User: An alanine sits in a short loop between two strands of my target, a DUF1257 domain-containing protein from Cyanobacteriota. How does this nanobody meet it?

Target: MSHFSTLRTKVTDAAILTSALNDLGISVQTDADVRGYNGQQIRADIVAVLEGEYDLGWSQNADGSFDLIADLWGVAKRHNQTELINSINQKYAINKTLSEVKRTGLNNANVSLVLQ

Starting nanobody: QVQLQESGGGLVQPGGSLRLSCSASGSISNIYIMGWYRQALGKQRELVANISLKGSPNYIDSVKGRFTISRDNAKNMVYLQMNSLKPEDTAVYFCNARVRLSDNPLERIDYWGQGTQVTVSS

Co-folded model of the target and the binder:
């Protein structure tokens, strides 16, 4: 009955994931329900509230990583789900790299990241 | 069933420090994440920090560098060291424990303490 699936991700930092979603203009809720098929809902740690009736969620695992939780068939009704997920993962990786550069003090140098 | 008991809240001046403690009892063998949430008056409860069984912490951005979460698995305790406190940190702080009864990440149960008040004012 449930159309929810889980996908292991490389996300390990909730604040960086939130910043990535905000940078993409996606509304974020925390400790909230992910909307799925036929009004089904499941709790997640971070929810990307999408246009339409379906959301993306992430929940932390025992090892500290996050799983993506979503009804991807439903998300695909309004979104290119592959492109959306890839954009989120790319922005997360960029923001994580920039956070590490800032934390290590490399921002005192003229360091530019050329993003293609 | 998991029971959580918080302690360590109080009144402190801006720039001050507090250490919150939470003990877990009951059916604790399936706890895999413990953490702290806070709820300011008129706002939704939000994550502050959590820590996995293997000691991997996660923090919201506004507390990074000021708060430190730690865990003593032998005592079933979690701690939140709060330094450089600001008035916006004023809230009721709730201990949280996550229990998973299977390997399915969709089967999650959250337990909550009753909360401890933290007030930061001059």
């Amino acid at each position: 009955m449930s159309h929810f699936s889980t996908l292991r991700t490389k996300v390990t930092d909730a604040a960086i994931l939130t910043s990535a979603l905000n940078d993409l203009g996606i509304s974020v809720q925390t400790d909230a329900d992910v909307r799925g098929y036929n009004g089904q809902q499941i709790r997640a740690d971070i929810v990307a509230v999408l246009e339409g009736e379906y959301d993306l969620g992430w929940s932390q695992n025992a090892d500290g990583s996050f799983d993506l939780i979503a009804d991807l068939w439903g998300v695909a009704k309004r979104h290119n789900q592959t492109e959306l997920i890839n954009s989120i993962n790319q922005k997360y990786a960029i923001n994580k790299t920039l956070s590490e550069v800032k934390r290590t003090g490399l921002n005192n140098a003229n360091v530019s990241l050329v993003l293609q | 069933q998991v029971q959580l008991q918080e302690s360590g809240g109080g009144l402190v001046q801006p720039g001050g420090s507090l250490r919150l403690s939470c003990s877990a009892s009951g059916s604790i063998s399936n706890i895999y994440i413990m953490g702290w949430y806070r709820q300011a008056l008129g706002k939704q409860r939000e994550l502050v920090a959590n820590i996995s069984l293997k000691g991997s912490p996660n923090y919201i951005d506004s507390v990074k560098g000021r708060f430190t979460i730690s865990r003593d698995n032998a005592k079933n305790m979690v701690y939140l060291q709060m330094n450089s406190l600001k008035p916006e940190d004023t809230a009721v702080y709730f201990c949280n424990a996550r229990v998973r009864l299977s390997d399915n990440p969709l089967e999650r149960i959250d337990y909550w303490g009753q909360g401890t008040q933290v007030t930061v004012s001059s």

Reply: That is the target's Ala62, which lies against the binder's CDR1 and CDR2. The binder's CDR3 reaches the target's acidic Asp31 and Asp45 and a nonpolar patch around Ile42 and Ile69. Numbering is sequential along each chain, not an antibody scheme. All structures and binding outcomes here are computed, not measured.

User: What does Y32F+R100K+L106I do to the binder?

Reply: It is predicted to be deleterious. Originally, the binder's Tyr32 in CDR1 rests against the target's Asn61 and Ala62. In CDR3, Arg100 grazes the target's Asn61, and Leu106 meets its Thr6, Ile42 and Ile69. The variant cannot be placed reliably, and no single replacement can be blamed.

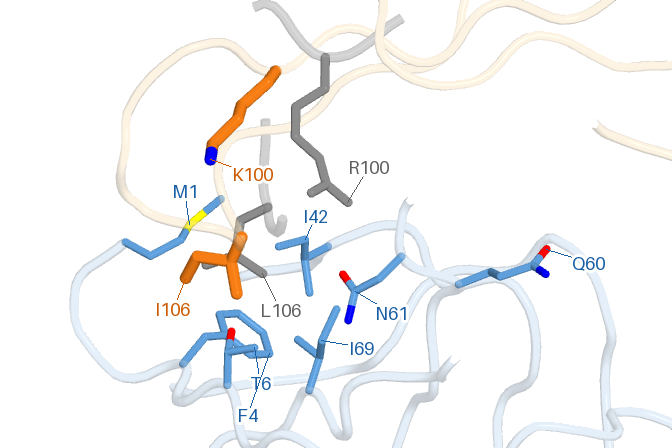
L106I and R100K near the target's Ile42, Ile69 and Asn61, with old side chains gray, new ones orange and target residues blue. Throughout, dashed lines are the polar contacts of just the one model drawn; only those that persist from model to model count as bonds in the text.

User: And Y32N+L101R+L106R?

Reply: Computed binding goes down, with no dependable binding mode. The binder's Leu101 has no lasting contact to lose. Shrinking its Tyr32 or bringing a charge to the target's nonpolar patch could each be costly.

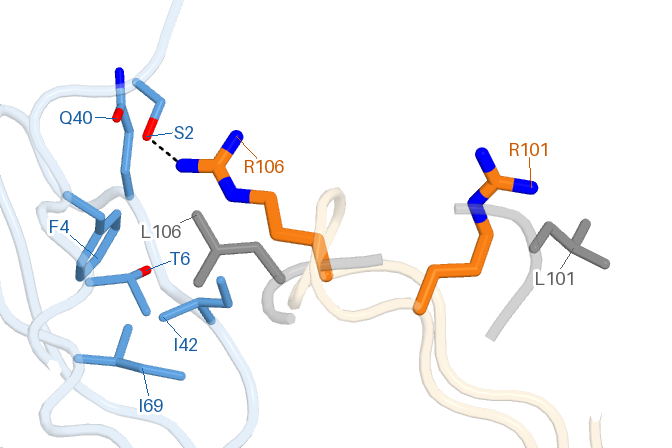
L106R and L101R with the target's Phe4, Thr6, Ile42 and Ile69.

User: What about S56G, in CDR2?

Reply: It is predicted to be neutral, so the starting design stays. The binder's Ser56 only brushes the target's Gln60, Asp63 and Gly64, and glycine makes no stable contact. Elsewhere, the binder's Lys54 gains a backbone hydrogen bond with the target's Ala62, while its Asn58 loses the bond to the target's Thr12.

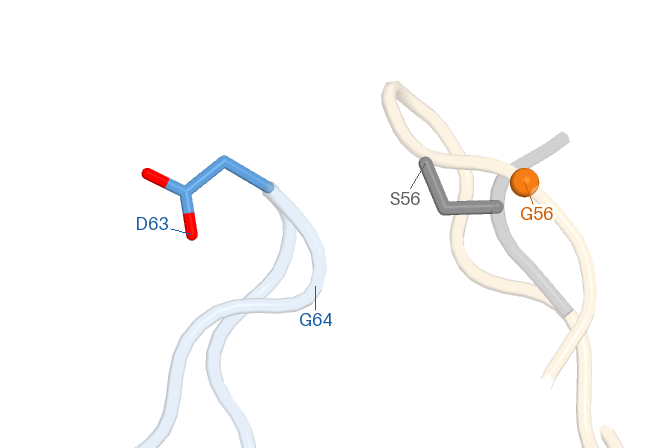
S56G beside the target's Asp63 and Gly64.

User: How does Y59E fare?

Reply: This design is less likely to bind, by the model. The binder's Tyr59 in CDR2 only skims Ala15 in a target helix, yet with glutamate the placement becomes uncertain. So faint a contact does not explain the result.

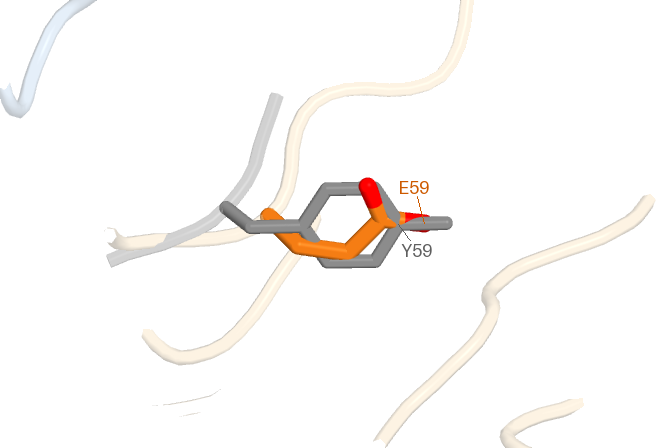
Y59E laid onto the earlier pose, with no target residue close enough to draw.

User: What happens with R98I, in CDR3?

Reply: The modelled interface deteriorates. The binder's Arg98 forms a salt bridge with Asp45 on a target strand. Isoleucine cannot pair with a carboxylate, which may be why no convincing complex emerges.

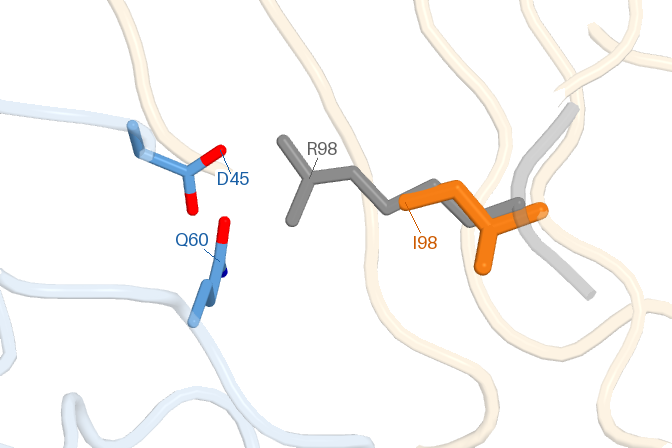
R98I laid onto the earlier pose, near the target's Asp45 and Gln60.

User: And R98M?

Reply: It too is predicted to be damaging, again without a reliable pose. Methionine is long and flexible like arginine but uncharged, suggesting that the target's Asp45 needs a positive partner.

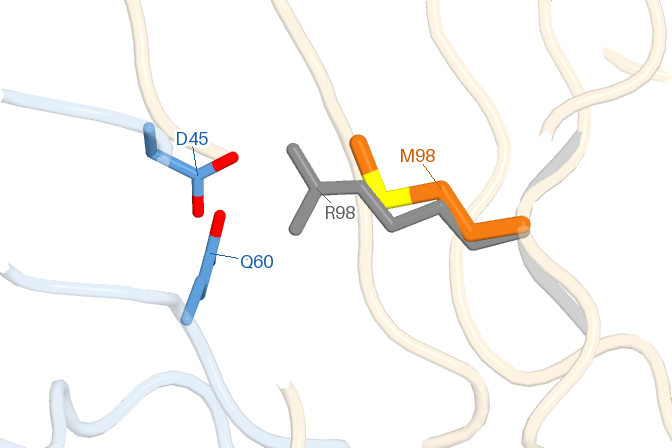
R98M laid onto the earlier pose, near the target's Asp45 and Gln60.

User: What about Y32F alone?

Reply: Computed binding falls, and the binder's position becomes unclear. Phenylalanine keeps the ring that lies against the target's Asn61 and Ala62 and drops only the hydroxyl. That group seems to matter, though the contacts show no hydrogen bond to explain why.

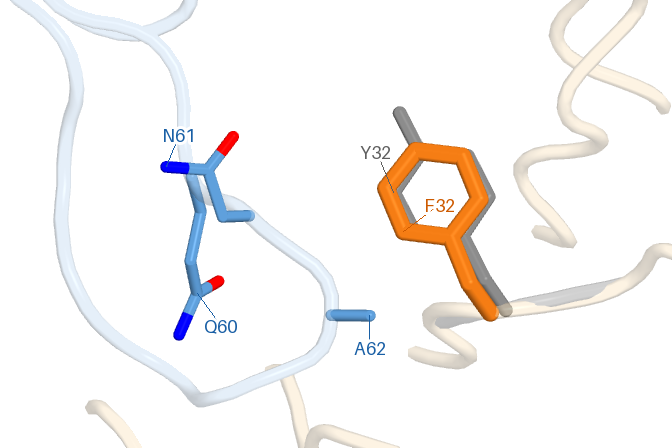
Y32F beside the target's Gln60, Asn61 and Ala62.

User: How about S52A+N58Q+R100K?

Reply: The modelled interface improves, making this the best design so far. In CDR2, Ala52 trades serine's hydrogen bond to the target's Ala62 backbone for nonpolar contact, and the binder's Leu53 and Lys54 now bond to Ala62 backbone to backbone. The binder's longer Gln58 keeps the hydrogen bond to the target's Ala14 backbone and swaps Thr12 for Gln60. The binder's Lys100 makes no lasting contact, and its framework Lys64 loses a salt bridge to the target's Asp13. Closer backbone pairing may explain the gain, but no replacement can take the credit alone.

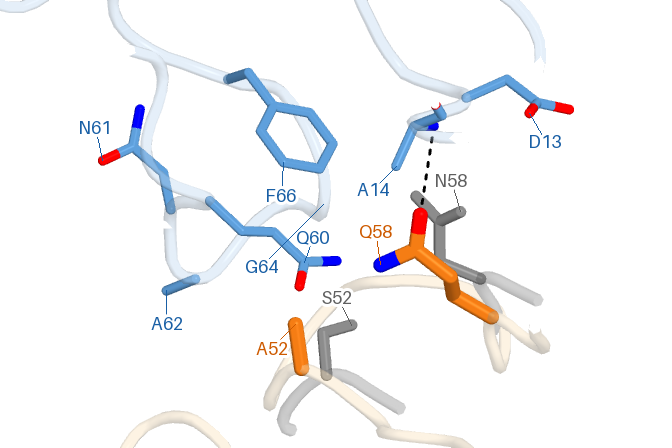
N58Q and S52A near the target's Ala14, Gln60, Ala62 and Phe66.

User: On that design, what does Y32W+A52D+L53R do?

Reply: It is far less likely to bind, by the model, and has no trustworthy pose. All the replaced binder residues contact the target's Ala62. A bulkier ring or new charges could disturb that fit, and the binder's Asp52 might be repelled by the target's Asp63.

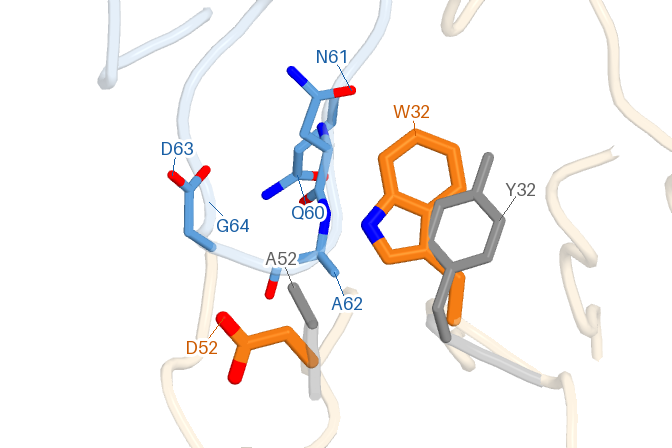
Y32W and A52D laid onto the earlier pose, beside the target's Asn61, Ala62 and Asp63.

User: And Y32D+S102E+L106P?

Reply: Computed binding drops sharply, leaving the new contacts uncertain. The binder gives up Tyr32's ring and Leu106, which here meets the target's Phe4, Thr6, Ile42 and Ile69, while its Ser102 has no regular partner. Adding negative charge against an acidic site may hurt, but the effects cannot be separated.

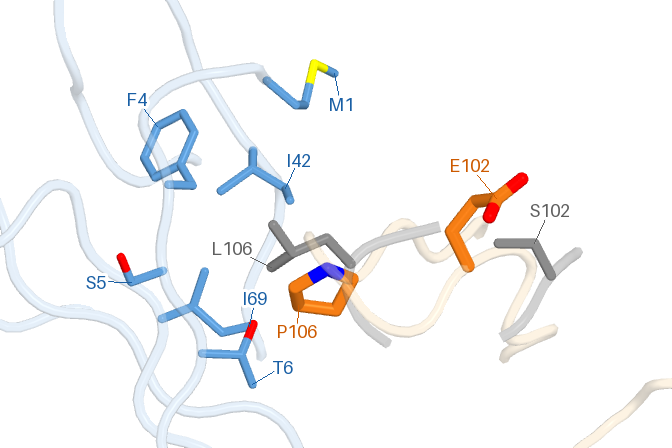
L106P and S102E with the target's Phe4, Thr6, Ile42 and Ile69.

User: What about I33S, in CDR1?

Reply: It is predicted to be severely damaging. The binder's Ile33 leans against the target's Gln60, and with serine no dependable complex appears. A small polar side chain probably leaves that surface uncovered.

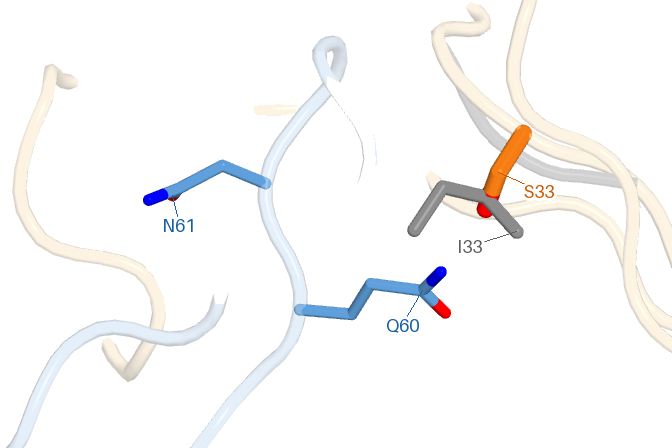
I33S laid onto the earlier pose, near the target's Gln60 and Asn61.

User: What does K54S do, in CDR2?

Reply: It is predicted to be beneficial and joins the best design so far. Like lysine, the binder's Ser54 bonds to the target's Ala62 through its backbone and touches Asp63, but it adds a hydrogen bond to Asp63's backbone. A short polar residue seems to suit this turn. The binder's Leu53 settles against the target's Ala62, its Gln58 switches from the target's Gln60 back to Thr12, and its Leu106 leaves the target's Thr6.

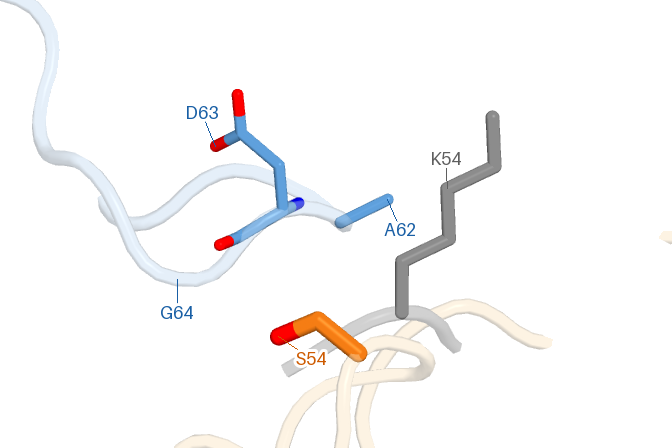
K54S beside the target's Ala62, Asp63 and Gly64.

User: And next door, L53F?

Reply: The modelled interface deteriorates, so leucine stays. The binder's Phe53 keeps the backbone hydrogen bond with the target's Ala62 but loses leucine's snug contact there. A flat, rigid ring may fit that small residue less well.

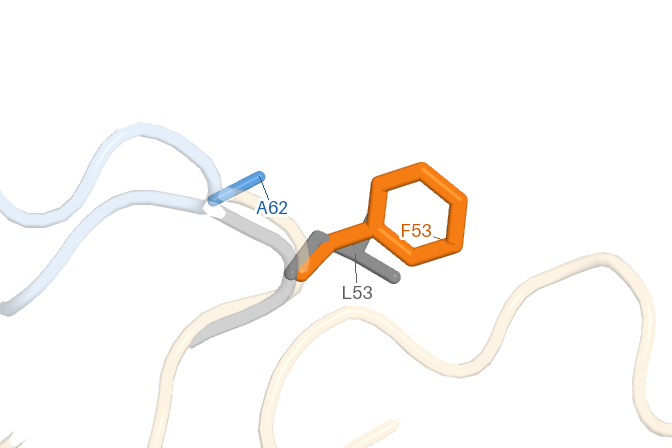
L53F beside the target's Ala62.

User: What about L106P alone?

Reply: Computed binding goes up, and this becomes the best design so far. The binder's Leu106 is by now touching only the target's Ile42, whereas proline reaches Ile69 too. The binder's Arg108 also regains a salt bridge to the target's Asp31 and hydrogen-bonds to its Ser59. Proline may stiffen CDR3 in a useful shape. Its earlier appearance alongside Y32D+S102E shows how a combination can hide a helpful replacement.

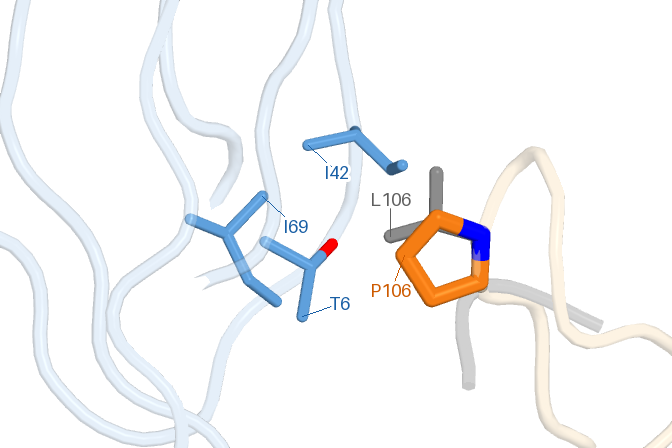
L106P near the target's Thr6, Ile42 and Ile69.

User: How does Y32T+S54A+Y59W compare?

Reply: It is predicted to be strongly deleterious. The binder's Thr32 touches the target's Ala62 but no longer Asn61, its Ala54 loses the hydrogen bond to the target's Asp63, and its Trp59 still only skims the target's Ala15. The binder's Gln58 also leaves the target's Thr12, Asp13 and Phe66. New hydrogen bonds from the binder's Gln58 and Lys100, to the target's Gln60 and Asn61 respectively, apparently do not compensate.

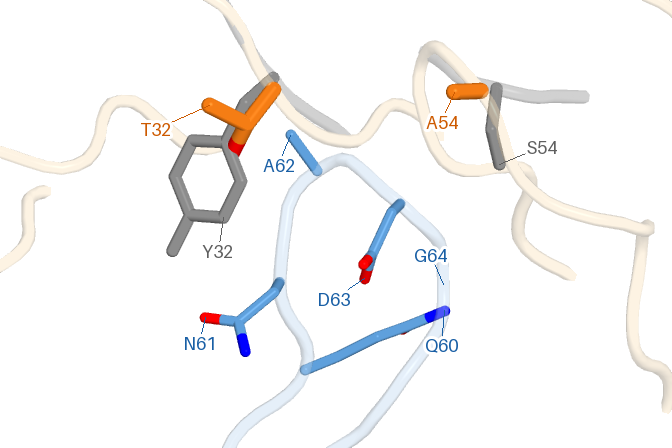
S54A and Y32T beside the target's Asn61, Ala62 and Asp63.

User: And Y32R+S54K+Y59N?

Reply: The modelled interface deteriorates badly, with no credible placement. This undoes the helpful serine facing the target's Asp63 and replaces the binder's Tyr32 and Tyr59, both sensitive to single changes. Any of these could contribute.

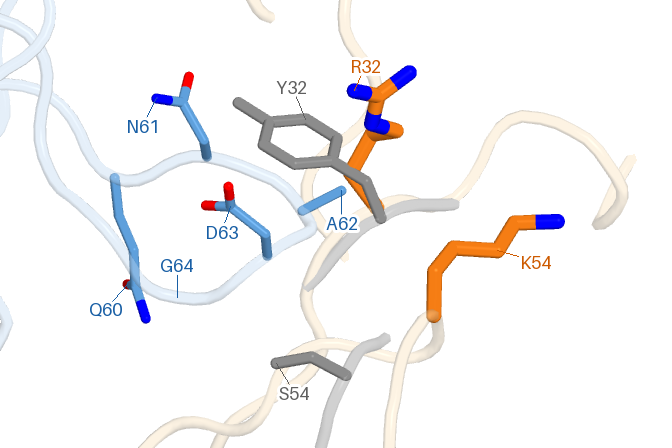
Y32R and S54K laid onto the earlier pose, beside the target's Asn61, Ala62 and Asp63.

User: What about L53S+Q58N+P106I?

Reply: By the model, it is much less likely to bind. The binder's Ser53 loses the backbone bond and close contact with the target's Ala62. Its Asn58 keeps the bonds to the target's Thr12 and Ala14 and the contact with Phe66, but leaves Asp13. Its Ile106 still covers the target's Ile42 and Ile69, and its Pro105 picks up the target's Thr6 and Asp67, but its Arg108 loses the salt bridge to the target's Asp31. The cost may be shared between CDR2 and CDR3.

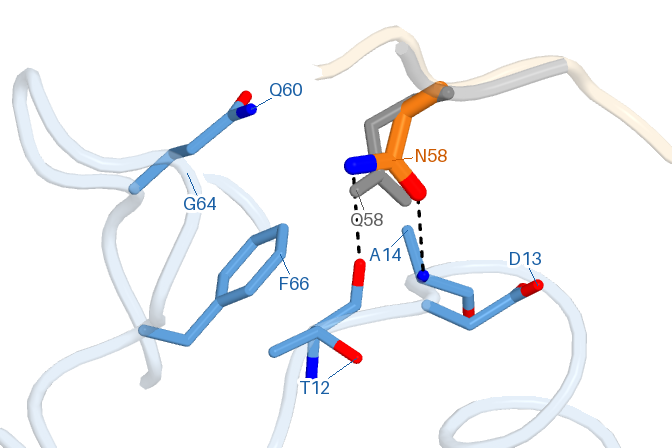
Q58N near the target's Thr12, Asp13, Ala14 and Phe66.

User: And A52L?

Reply: Computed binding goes down steeply. The binder shifts, and its Leu52 meets the target's Gly64 instead of Ala62. The binder's Leu53 and Ser54 lose their hydrogen bonds to the target's loop, suggesting leucine is too bulky here. The binder's Tyr32 gains a bond to the target's Gln60 backbone, and its framework Arg45 pairs with the target's Asp31 but approaches the like-charged Arg43.

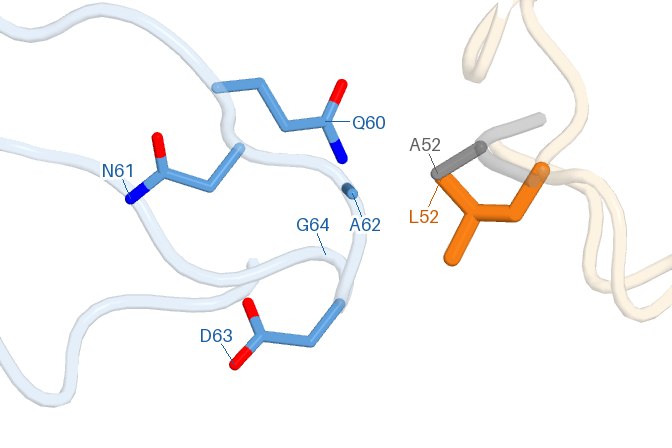
A52L beside the target's Ala62, Asp63 and Gly64.

User: Which design is best overall?

Reply: The one carrying S52A+K54S+N58Q+R100K+L106P. It is far more likely to bind than the starting design, by the model, although its predicted interface is only moderately confident.

Final nanobody: QVQLQESGGGLVQPGGSLRLSCSASGSISNIYIMGWYRQALGKQRELVANIALSGSPQYIDSVKGRFTISRDNAKNMVYLQMNSLKPEDTAVYFCNARVKLSDNPPERIDYWGQGTQVTVSS

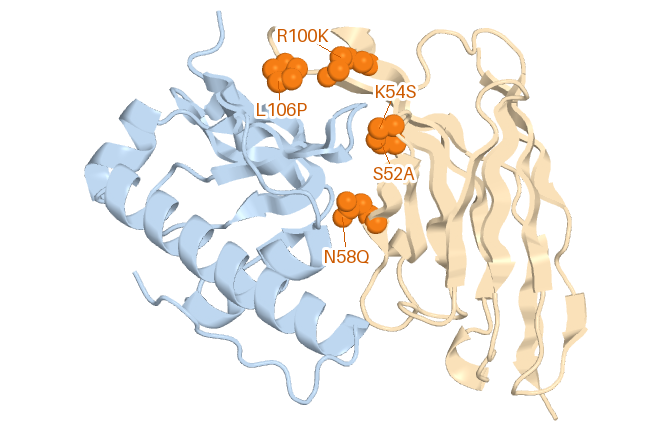
The whole final complex, with the target pale blue, the binder pale orange and side chains that differ from the start as orange spheres.

User: So what does this target want from a binder?

Reply: The predictions favor a close fit around the target's Ala62 and Asp63. On the binder, that means a small residue at 52, leucine at 53 and serine at 54, allowing backbone pairing. The binder's Tyr32 and Ile33 cover the target's stretch from Gln60 to Ala62, its Asn50 hydrogen-bonds to the target's Gln60, and an amide at binder position 58 meets the backbone of the target's Thr12 and Ala14.

They also favor positive partners for the target's aspartates: the binder's Arg98 for Asp45, Arg108 for Asp31 and Asp45, and Lys64 for Asp13, though only Arg98 is tested directly. Proline at binder position 106 suits the target's Ile42 and Ile69.

In the binder, the predictions argue against bulk at 52, phenylalanine at 32 or 53, serine at 33, glutamate at 59 and loss of the charge at 98.